A binder at this site on gluconokinase from Betaproteobacteria faced a chemically mixed surface, with methionines and leucines lying among charged side chains and exposed backbone. Covering the greasy parts meant also displacing water from polar groups, which is costly unless they find new partners. All structures and binding outcomes here were computed, and no design was made or measured.

Target sequence: MSSEDQTLRIIVMGVSGSGKSTLAHSLSDALQLRMKDGDELHLPESVAKMSAGIALQDEDRWPWLDRIADYLTGSGDPTGTGGIVACSALKRIYRDRIRDHAGPVVFLFLDGHPDLIRQRMQQRVGHYMQAGLLDSQLQTLQKPTADEKDVITLDIDQPVSLILEQALHALRASTLNVLT

Starting binder, a four-helix miniprotein and the first working design: MRFFEGASMEELRERARKVYRFIIAMGEVTEAVYEEFEKIMSTEDEEEFRKRLYFFAEFYSDGLTFLYYLLKN

Backbone model:
């Protein structure tokens, strides 16, 4: 098997407060793969729009998702080992865009009850937070369905160390299937 | 980590407006997000303002690099 056949392309997805960045960093350390926060990959034009308070459209998102896919494939990295990106990836069409441009990708979906996320929010800030802060994302989220065979769902109602162990176990099983 | 060290309260309020603009541009246009922004803006204690602003920005960012962009510029 060539080293390119073992390339891992990983999206860590979920709503705000689900722990995407924490898991992505832990995976990066454990797998020795580079990682990127997906928000860093917005085009300069989109960053200017956001700075001005101008709503992004899906036409702004397609090039951004393509840059995420390019990063995952090792573009601009002479080692070509793949990568990890933290990205909410809430809609099926966004996930499909990444699949179409990056090829085989594993999505790690951090799934949890909104009440748990809201509880964690309140505990972190030590004051009342609006309960509806997640509502837009929850309304937008199209949870992966059974036909999305490249999704590993991870329950966030457990310590991060157990989530990491489960992710690594599932990724090794997925990598073995790709290699065979 | 400490952001906006030495900033006046008016500078902190301008930064909070900038953070709010980023959040709504990303599609978080809801009454709850607006109400949370207004609670931050009505905060008189500087240390409490910083804590609330930091969390507001962190919650909607995918990572620390983007968070620092939102809070520095």
């Amino acid at each position: 098997m060539s080293s390119e056949d073992q390339t891992l392309r990983i999206i860590v997805m979920g709503v705000s407060g689900s722990g995407k960045s924490t898991l992505a960093h832990s995976l990066s350390d454990a797998l020795q793969l580079r990682m990127k926060d997906g928000d860093e990959l917005h085009l300069p034009e989109s960053v200017a729009k956001m700075s001005a308070g101008i709503a992004l459209q899906d036409e702004d998102r397609w090039p951004w998702l393509d840059r995420i896919a390019d990063y995952l494939t090792g573009s601009g990295d002479p080692t070509g080992t793949g990568g990890i990106v933290a990205c909410s990836a809430l809609k099926r069409i966004y996930r499909d865009r990444i699949r179409d441009h990056a090829g085989p990708v594993v999505f790690l979906f951090l799934d949890g009850h909104p009440d748990l996320i809201r509880q964690r929010m309140q505990q972190r800030v030590g004051h009342y937070m609006q309960a509806g802060l997640l509502d837009s994302q929850l309304q937008t989220l199209q949870k992966p369905t059974a036909d999305e065979k490249d999704v590993i769902t991870l329950d966030i109602d457990q310590p991060v160390s157990l989530i990491l162990e489960q992710a690594l176990h599932a990724l090794r099983a997925s990598t073995l299937n790709v290699l065979t | 980590m400490r952001f906006f060290e030495g900033a006046s309260m008016e500078e902190l309020r301008e930064r909070a407006r900038k953070v709010y603009r980023f959040i709504i541009a990303m599609g978080e246009v809801t009454e709850a997000v607006y109400e949370e922004f207004e609670k931050i803006m009505s905060t008189e204690d500087e240390e409490e303002f910083r804590k609330r602003l930091y969390f507001f920005a962190e919650f909607y960012s995918d990572g620390l690099t983007f968070l620092y962009y939102l809070l520095k510029n």

## Variant 1: T30N/F55A

The binder's loop residue Thr30 had rested against target Ser136, and Phe55, in helix 3, against target Met121, Arg124, Val125 and Met129. As a result of T30N/F55A, predicted affinity fell sharply, and the changes were dropped. No reliable pose emerged. Removing a ring that covered so much greasy surface was a plausible cause, though the two changes were not separated.

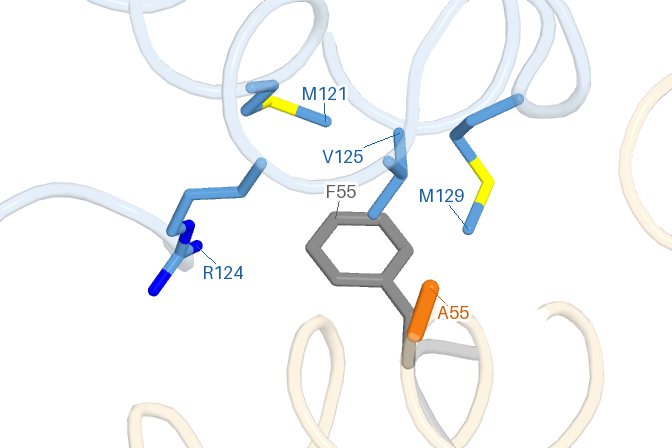
F55A near target Met121, Arg124, Val125 and Met129, with the old side chain gray, the new one orange and target residues blue. Dashes in these pictures mark polar contacts in a single prediction; some don't hold up in repeat predictions, and the text doesn't count them.

## Variant 2: F59V/N73Q

Phe59, in the binder's helix 3, had packed against target Ser16, Met121, Leu133 and Leu134, its backbone hydrogen-bonding to Ser16. The terminal Asn73 had no steady contact. With F59V/N73Q installed, the binder was predicted to be far inferior and was set aside. Its position on the target was uncertain, but valine was probably too short to fill the ring's space.

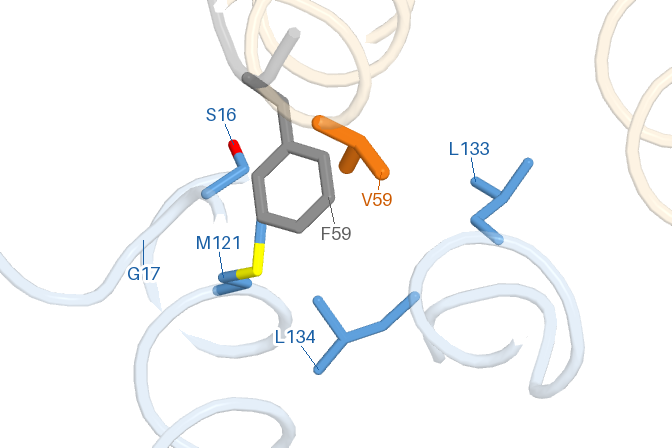
F59V among target Ser16, Met121, Leu133 and Leu134.

## Variant 3: F22Y/T30N/G63N

Phe22, in the binder's helix 1, had lain against target Met50 and Ser51. Thr30 had touched target Ser136, and loop residue Gly63 had grazed target Ser21 and Asp37. The predicted effect of F22Y/T30N/G63N on affinity was beneficial, and this became the working design.

Tyr22 stayed on Met50 and hydrogen-bonded to target Asp39. Asn30 bonded to the backbone of target Gly132, while Asn63 packed on target Asp37 and Glu40 and bonded to the latter. Each change supplied a hydrogen-bond donor, and any could have helped. That T30N was tolerated here pointed toward F55A as the trouble in variant 1.

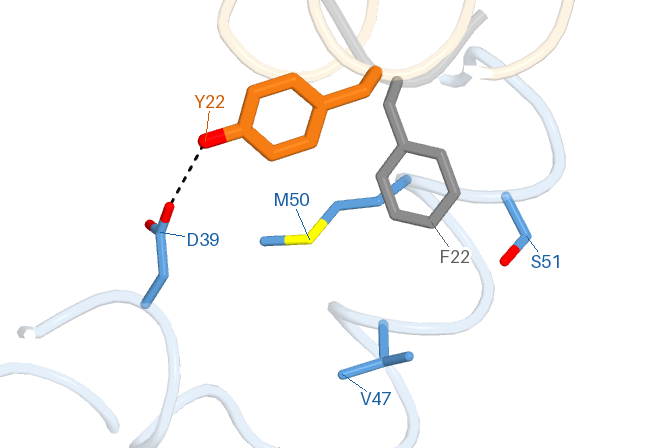
F22Y beside target Asp39, Val47, Met50 and Ser51.

## Variant 4: A25H/E36I/F59Y

The binder's Ala25, in helix 1, had packed on target Met50 and shared a backbone hydrogen bond with target Leu56. Glu36, in helix 2, had bonded to target His127, and Phe59 had sat among target Ser16, Gly17, Ile117, Met121 and Leu134. Relative to the working design, A25H/E36I/F59Y was predicted to be a much weaker binder and was discarded. The model gave no dependable pose. Histidine may have crowded the close backbone approach, or the tyrosine hydroxyl may have suited its largely nonpolar surroundings poorly.

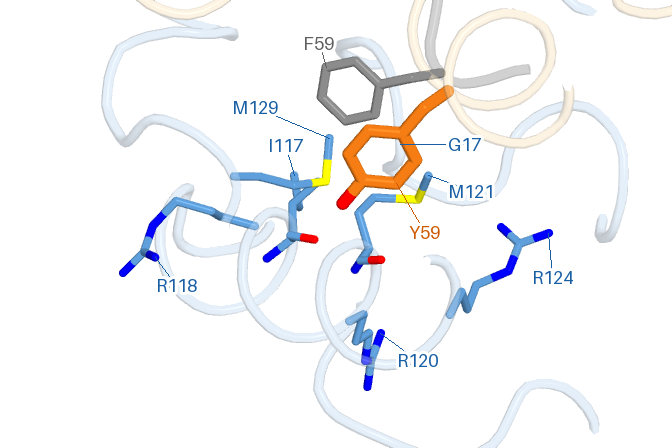
F59Y overlaid on the working design's pose, near target Gly17, Ile117, Met121 and Arg124.

## Variant 5: E28L/N63S/T65R

Binder loop residue Glu28 had hydrogen-bonded to target Gln137, and Asn63 to target Glu40. Thr65, in helix 4, had no consistent partner. Modelling E28L/N63S/T65R suggested better binding, and all three changes were carried forward.

Arg65 formed a salt bridge with Glu40, while Ser63 preserved the asparagine's contacts. Leu28 packed on Gln137 and bonded through its backbone to target Ser136, replacing a similar bond from binder Gly27. Placing a positive charge beside the acidic patch was an attractive explanation, though an unisolated one.

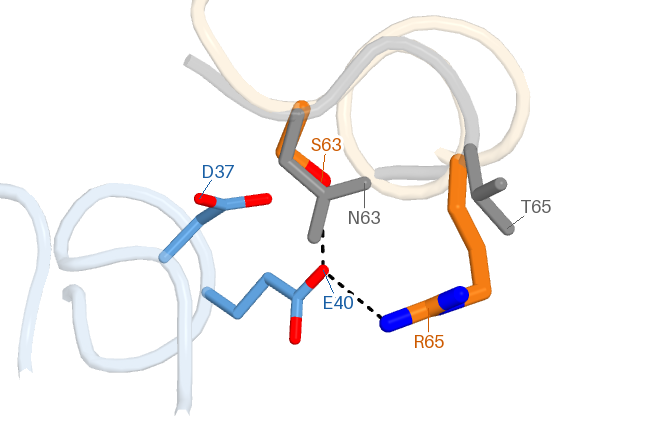
N63S/T65R next to target Asp37 and Glu40.

## Variant 6: V33T/K51S/F66W

The binder's Val33, in helix 2, had packed on target Leu133. Lys51, in helix 3, had touched target Val125 and bonded to its backbone, and Phe66, in helix 4, had spanned target Asp39, Glu40, Val47 and Met50. Put simply, V33T/K51S/F66W was predicted to make the binder stick less tightly, so it was not kept.

Thr33 and Ser51 only brushed the target, and Trp66 touched just the two acids. Hydrogen bonds gained elsewhere apparently did not make up for thinner nonpolar packing at all three positions.

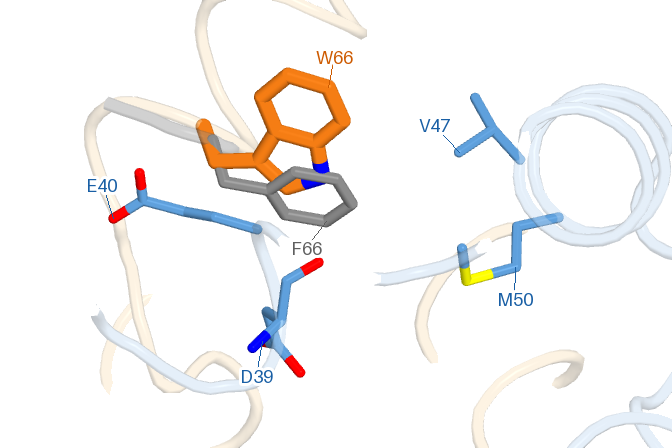
F66W with target Asp39, Glu40, Val47 and Met50.

## Variant 7: M26A/E36M/Y60R

Met26, in the binder's helix 1, had made glancing contacts around target Met50 and Leu56, as had Glu36 around target His127 and Leu133. Loop residue Tyr60 had hydrogen-bonded to the Leu133 backbone. Computed affinity dropped steeply with M26A/E36M/Y60R, and the working design stood. No trustworthy pose was found. Losing the tyrosine's bond may have mattered, or the changes may have disturbed the binder's own packing.

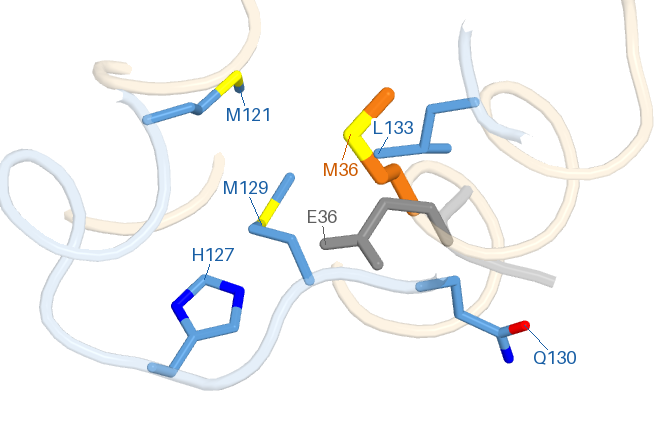
E36M overlaid on the working design's pose, near target His127, Met129, Gln130 and Leu133.

## Variant 8: E36R/F55A/S63N

Binder Glu36 had been in only light contact, Phe55 had covered target Met121, Arg124 and Val125, and Ser63 had bonded to target Glu40. Carrying E36R/F55A/S63N, the binder was expected to prove far inferior, and it went no further. It had no well-defined pose. Asparagine at 63 had been acceptable earlier, so suspicion fell on F55A again, with the charge reversal at 36 also possible.

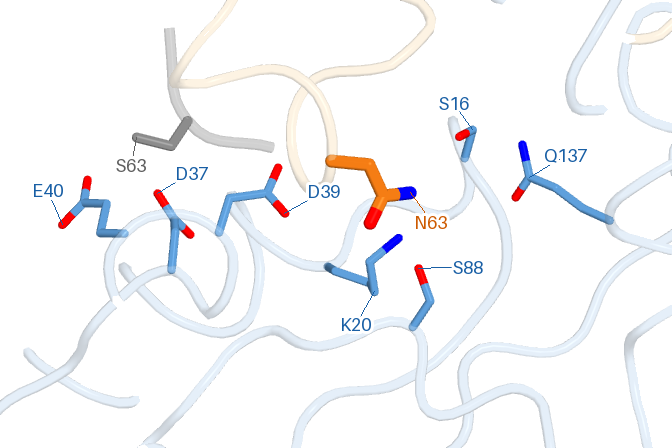
S63N overlaid on the working design's pose, near target Lys20, Asp37, Asp39 and Glu40.

## Variant 9: A25Y/D62R/R65K

Binder Ala25 had sat close to target Met50 and Leu56. Loop residue Asp62 had formed a salt bridge with target Lys20, and Arg65 another with target Glu40. The computed effect of A25Y/D62R/R65K was strongly detrimental, and none was retained. The binder could not be placed with confidence. Tyrosine at 25 may have been too bulky, and arginine at 62 would have faced a like charge in Lys20.

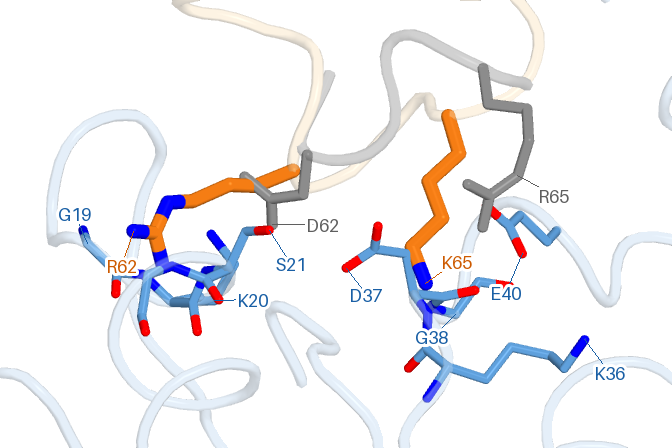
D62R/R65K overlaid on the working design's pose, near target Lys20, Lys36, Asp37 and Glu40.

## Variant 10: Y22F/E35H/F66Y

Binder Tyr22 had bonded to target Asp39 and packed on target Met50. Glu35, in helix 2, had touched target Gln130, and Phe66 had reached target Asp39, Glu40, Val47 and Met50. Y22F/E35H/F66Y was modelled as a weaker binder than the working design, which remained in place.

His35 still touched Gln130, and Phe22 kept Met50 but lost the hydrogen bond. Tyr66, like tryptophan before it, lost Val47 and Met50, suggesting that phenylalanine fitted this spot better than larger, more polar rings.

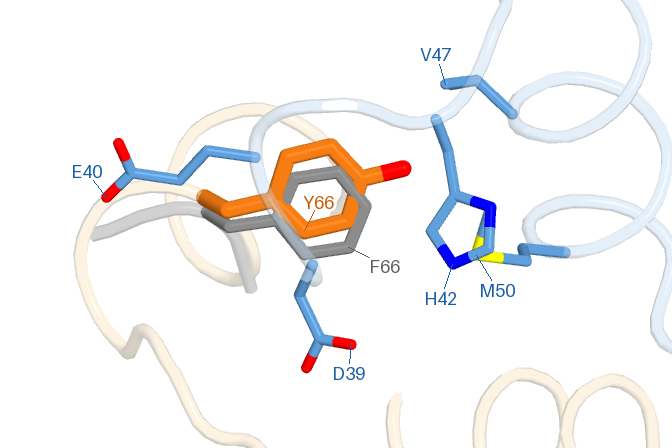
F66Y beside target Asp39, Glu40, Val47 and Met50.

## Variant 11: E36Q/F59V/Y60F

Binder Glu36 had skimmed the target near Leu133, Phe59 had occupied the hollow by target Ser16, Met121 and Leu134, and Tyr60 had bonded to the Leu133 backbone. Calculations on E36Q/F59V/Y60F suggested much poorer binding, and it was rejected.

All three new residues touched Leu133. Val59 kept Met121 and the backbone bond to Ser16 but no longer packed on target Ser16, Gly17, Ile117 or Leu134. Phe60 lacked the hydroxyl for its hydrogen bond. An underfilled hollow and a lost polar anchor were both likely costs.

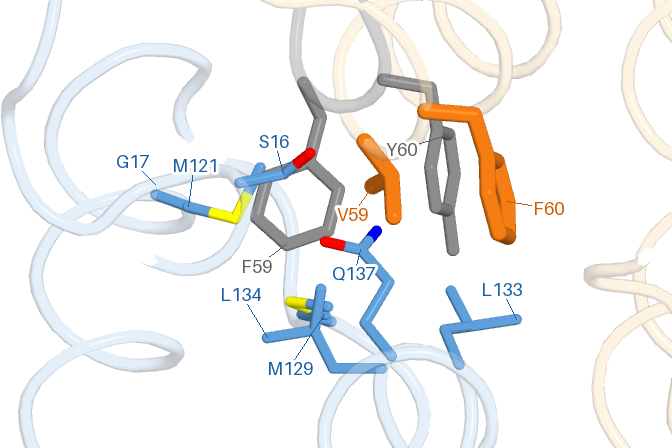
F59V/Y60F among target Ser16, Met121, Leu133 and Leu134.

## Variant 12: R21L/E35S/F66I

Arg21, in the binder's helix 1, had lain along target Ala52 and Gly53. Glu35 had touched target Gln130, and Phe66 had stretched from the target's acidic patch to Met50. In short, R21L/E35S/F66I was predicted to stick far less tightly and was abandoned. No convincing pose remained to explain this, although branched isoleucine may have been unable to match the flat ring's reach.

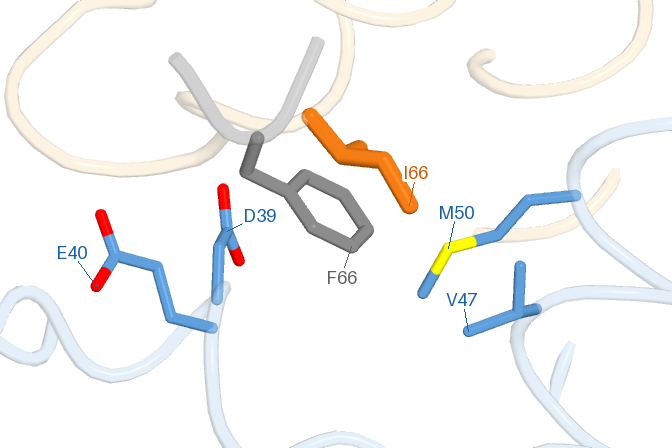
F66I overlaid on the working design's pose, with target Asp39, Glu40, Val47 and Met50.

## Variant 13: E58I/Y69R

Glu58, in the binder's helix 3, had formed a salt bridge with target Arg124, while Tyr69, in helix 4, had scarcely reached target Val47. As a result of E58I/Y69R, predicted affinity increased, and this became the working design.

Arg69 packed on Val47 and hydrogen-bonded to the backbone of target Glu40 and His42, as suits a long chain tipped with donors. Ile58 had no steady contact. Binder Tyr22 lost its bond to target Asp39 but gained a backbone bond with target Met50. The new contacts favored Arg69 as the explanation, though an indirect benefit from Ile58 could not be excluded.

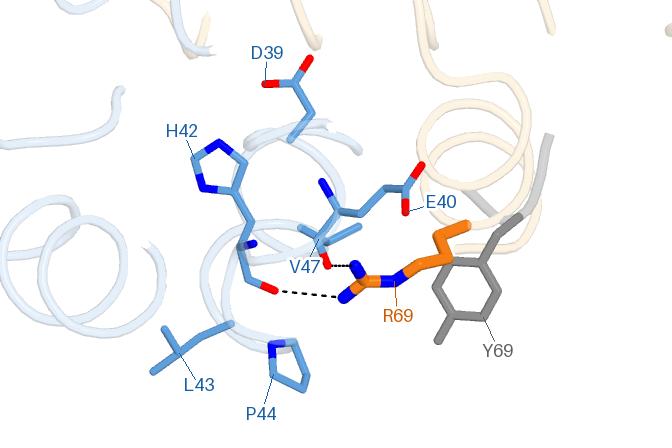
Y69R near target Glu40, His42 and Val47.

## Variant 14: R21E/F55M

Binder Arg21 had by now packed along target Ser51, Ala52 and Gly53, and Phe55 on target Val125. With R21E/F55M installed, the binder was predicted to be inferior, and the pair was dropped. Glu21 lost Ser51, while Met55 still touched Val125. The shorter side chain at 21 or the loss of a rigid ring at 55 might have been responsible, but the contacts changed too little to say.

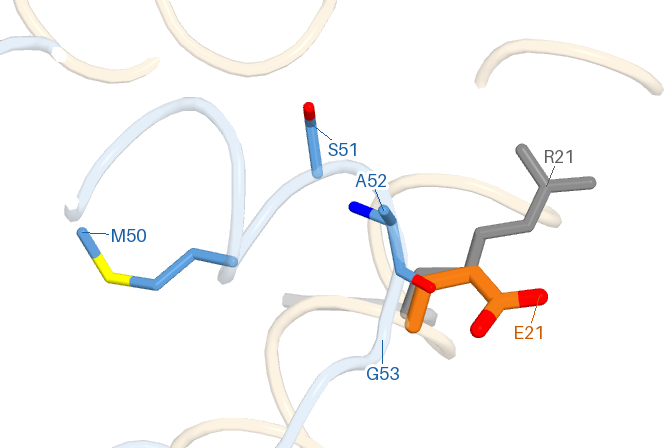
R21E alongside target Ser51, Ala52 and Gly53.

## Variant 15: F55A/S63G/R69Y

Binder Phe55 had rested on target Val125, Ser63 had bonded to target Glu40, and Arg69 to the backbone of target Glu40 and His42. The expected effect of F55A/S63G/R69Y on affinity was severely detrimental, and the working design was kept.

The binder shifted, bringing Ala55, Glu48 and Lys51 against target Tyr128. Gly63 made only a backbone bond to target Asp37, and Tyr69 merely grazed target Val47. Losing both grips on Glu40 along with the ring at 55 probably unseated the interface.

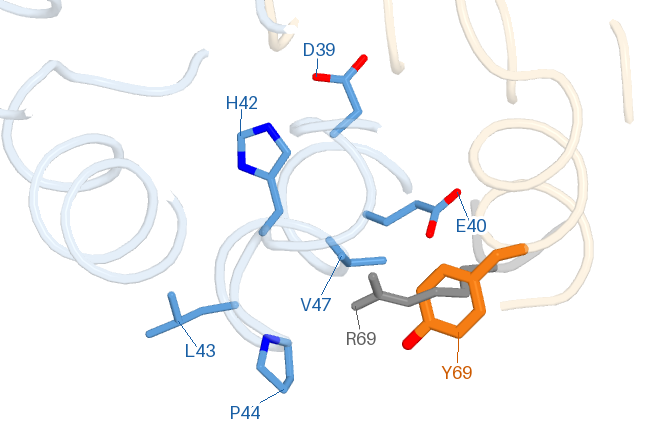
R69Y beside target Glu40, His42 and Val47.

## Variant 16: M26Q/R65S

Binder Met26 had lightly touched target Met50, Leu56 and Arg61. Arg65 had paired with target Glu40, despite the nearby positive charge of target Lys36. Against the working design, M26Q/R65S was predicted to be a weaker binder and was not adopted. Gln26 kept the same faint contacts, whereas Ser65 hardly reached Glu40, making the lost salt bridge the likelier cause.

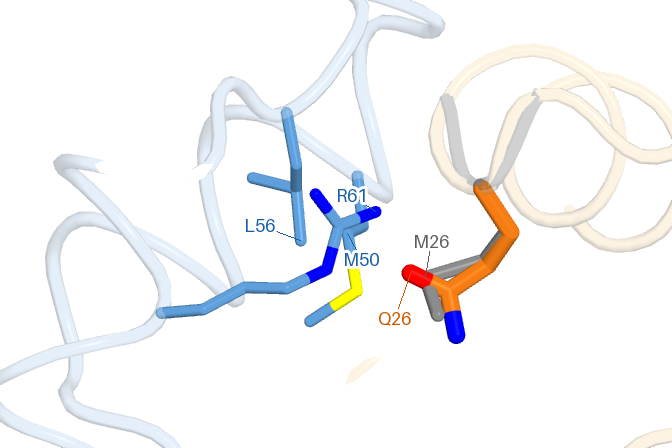
M26Q near target Met50, Leu56 and Arg61.

## Variant 17: S61N/D62A

In the binder's loop before helix 4, Ser61 had hydrogen-bonded to target Asp39, and Asp62 had packed on target Ser21. Modelling S61N/D62A suggested poorer binding, so neither change was kept. Asn61 retained the bond and added packing on Asp39, while Ala62 only brushed target Ser21 and Asp37. Removing an acid near target Lys20, its earlier partner, may have hurt, but the contacts did not settle this.

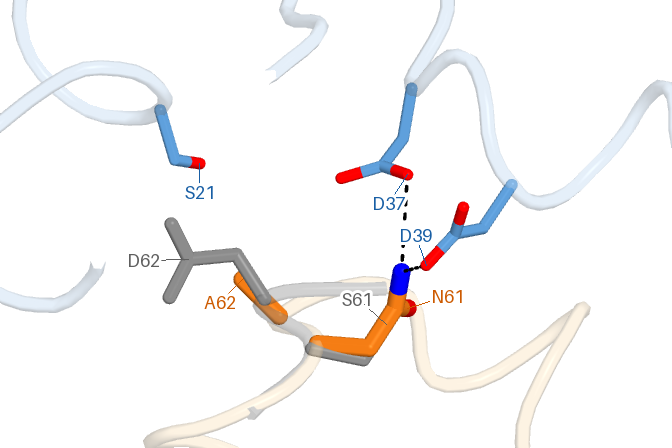
S61N/D62A with target Ser21, Asp37 and Asp39.

## The resulting design

The best design was variant 13, which differed from the start by F22Y/E28L/T30N/E58I/G63S/T65R/Y69R. It was predicted to bind far better than the starting design, with a confidently modelled interface.

Final sequence: MRFFEGASMEELRERARKVYRYIIAMGLVNEAVYEEFEKIMSTEDEEEFRKRLYFFAIFYSDSLRFLYRLLKN

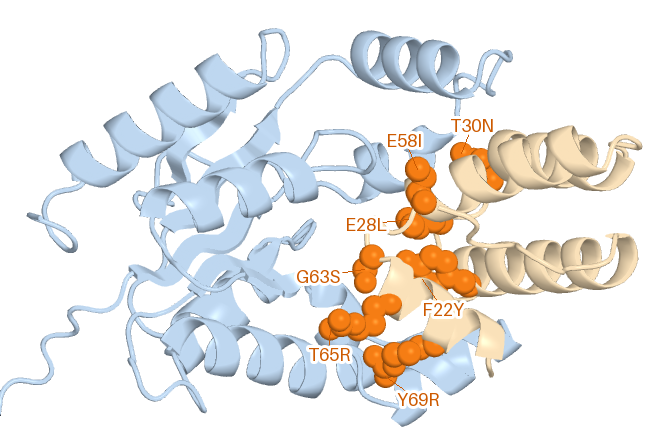
The final complex, with the target pale blue, the binder pale orange and side chains that differ from the start shown as orange spheres.

## What the target wanted

Because changes always came in groups, preferences at single positions remained inferences. The predictions favored phenylalanine at three binder positions: 55 against target Val125, 59 among target Met121, Leu133 and Leu134, and 66 over target Asp39 and Met50. Every variant that replaced one of them fared worse. The favored designs also kept a small Ala25 where the binder approached the backbone of target Leu56, Arg21 along target Ser51 to Gly53, and Tyr22 on target Met50.

Around this packing, the predictions favored hydrogen-bond donors and positive charge facing the target's acidic stretch: binder Ser61 at Asp39, serine or asparagine at 63 and arginine at 65 for Glu40, and arginine at 69 for the Glu40 and His42 backbone. Binder Asn30 and Tyr60 served the backbone of target Gly132 and Leu133. The salt bridge from binder position 58 and the side-chain hydrogen bond from 28 appeared dispensable.

The changes to avoid, on these predictions, were shrinking or enlarging the three phenylalanines, adding bulk at 25, replacing Tyr60 or Asp62, and removing the binder side chains that held target Glu40.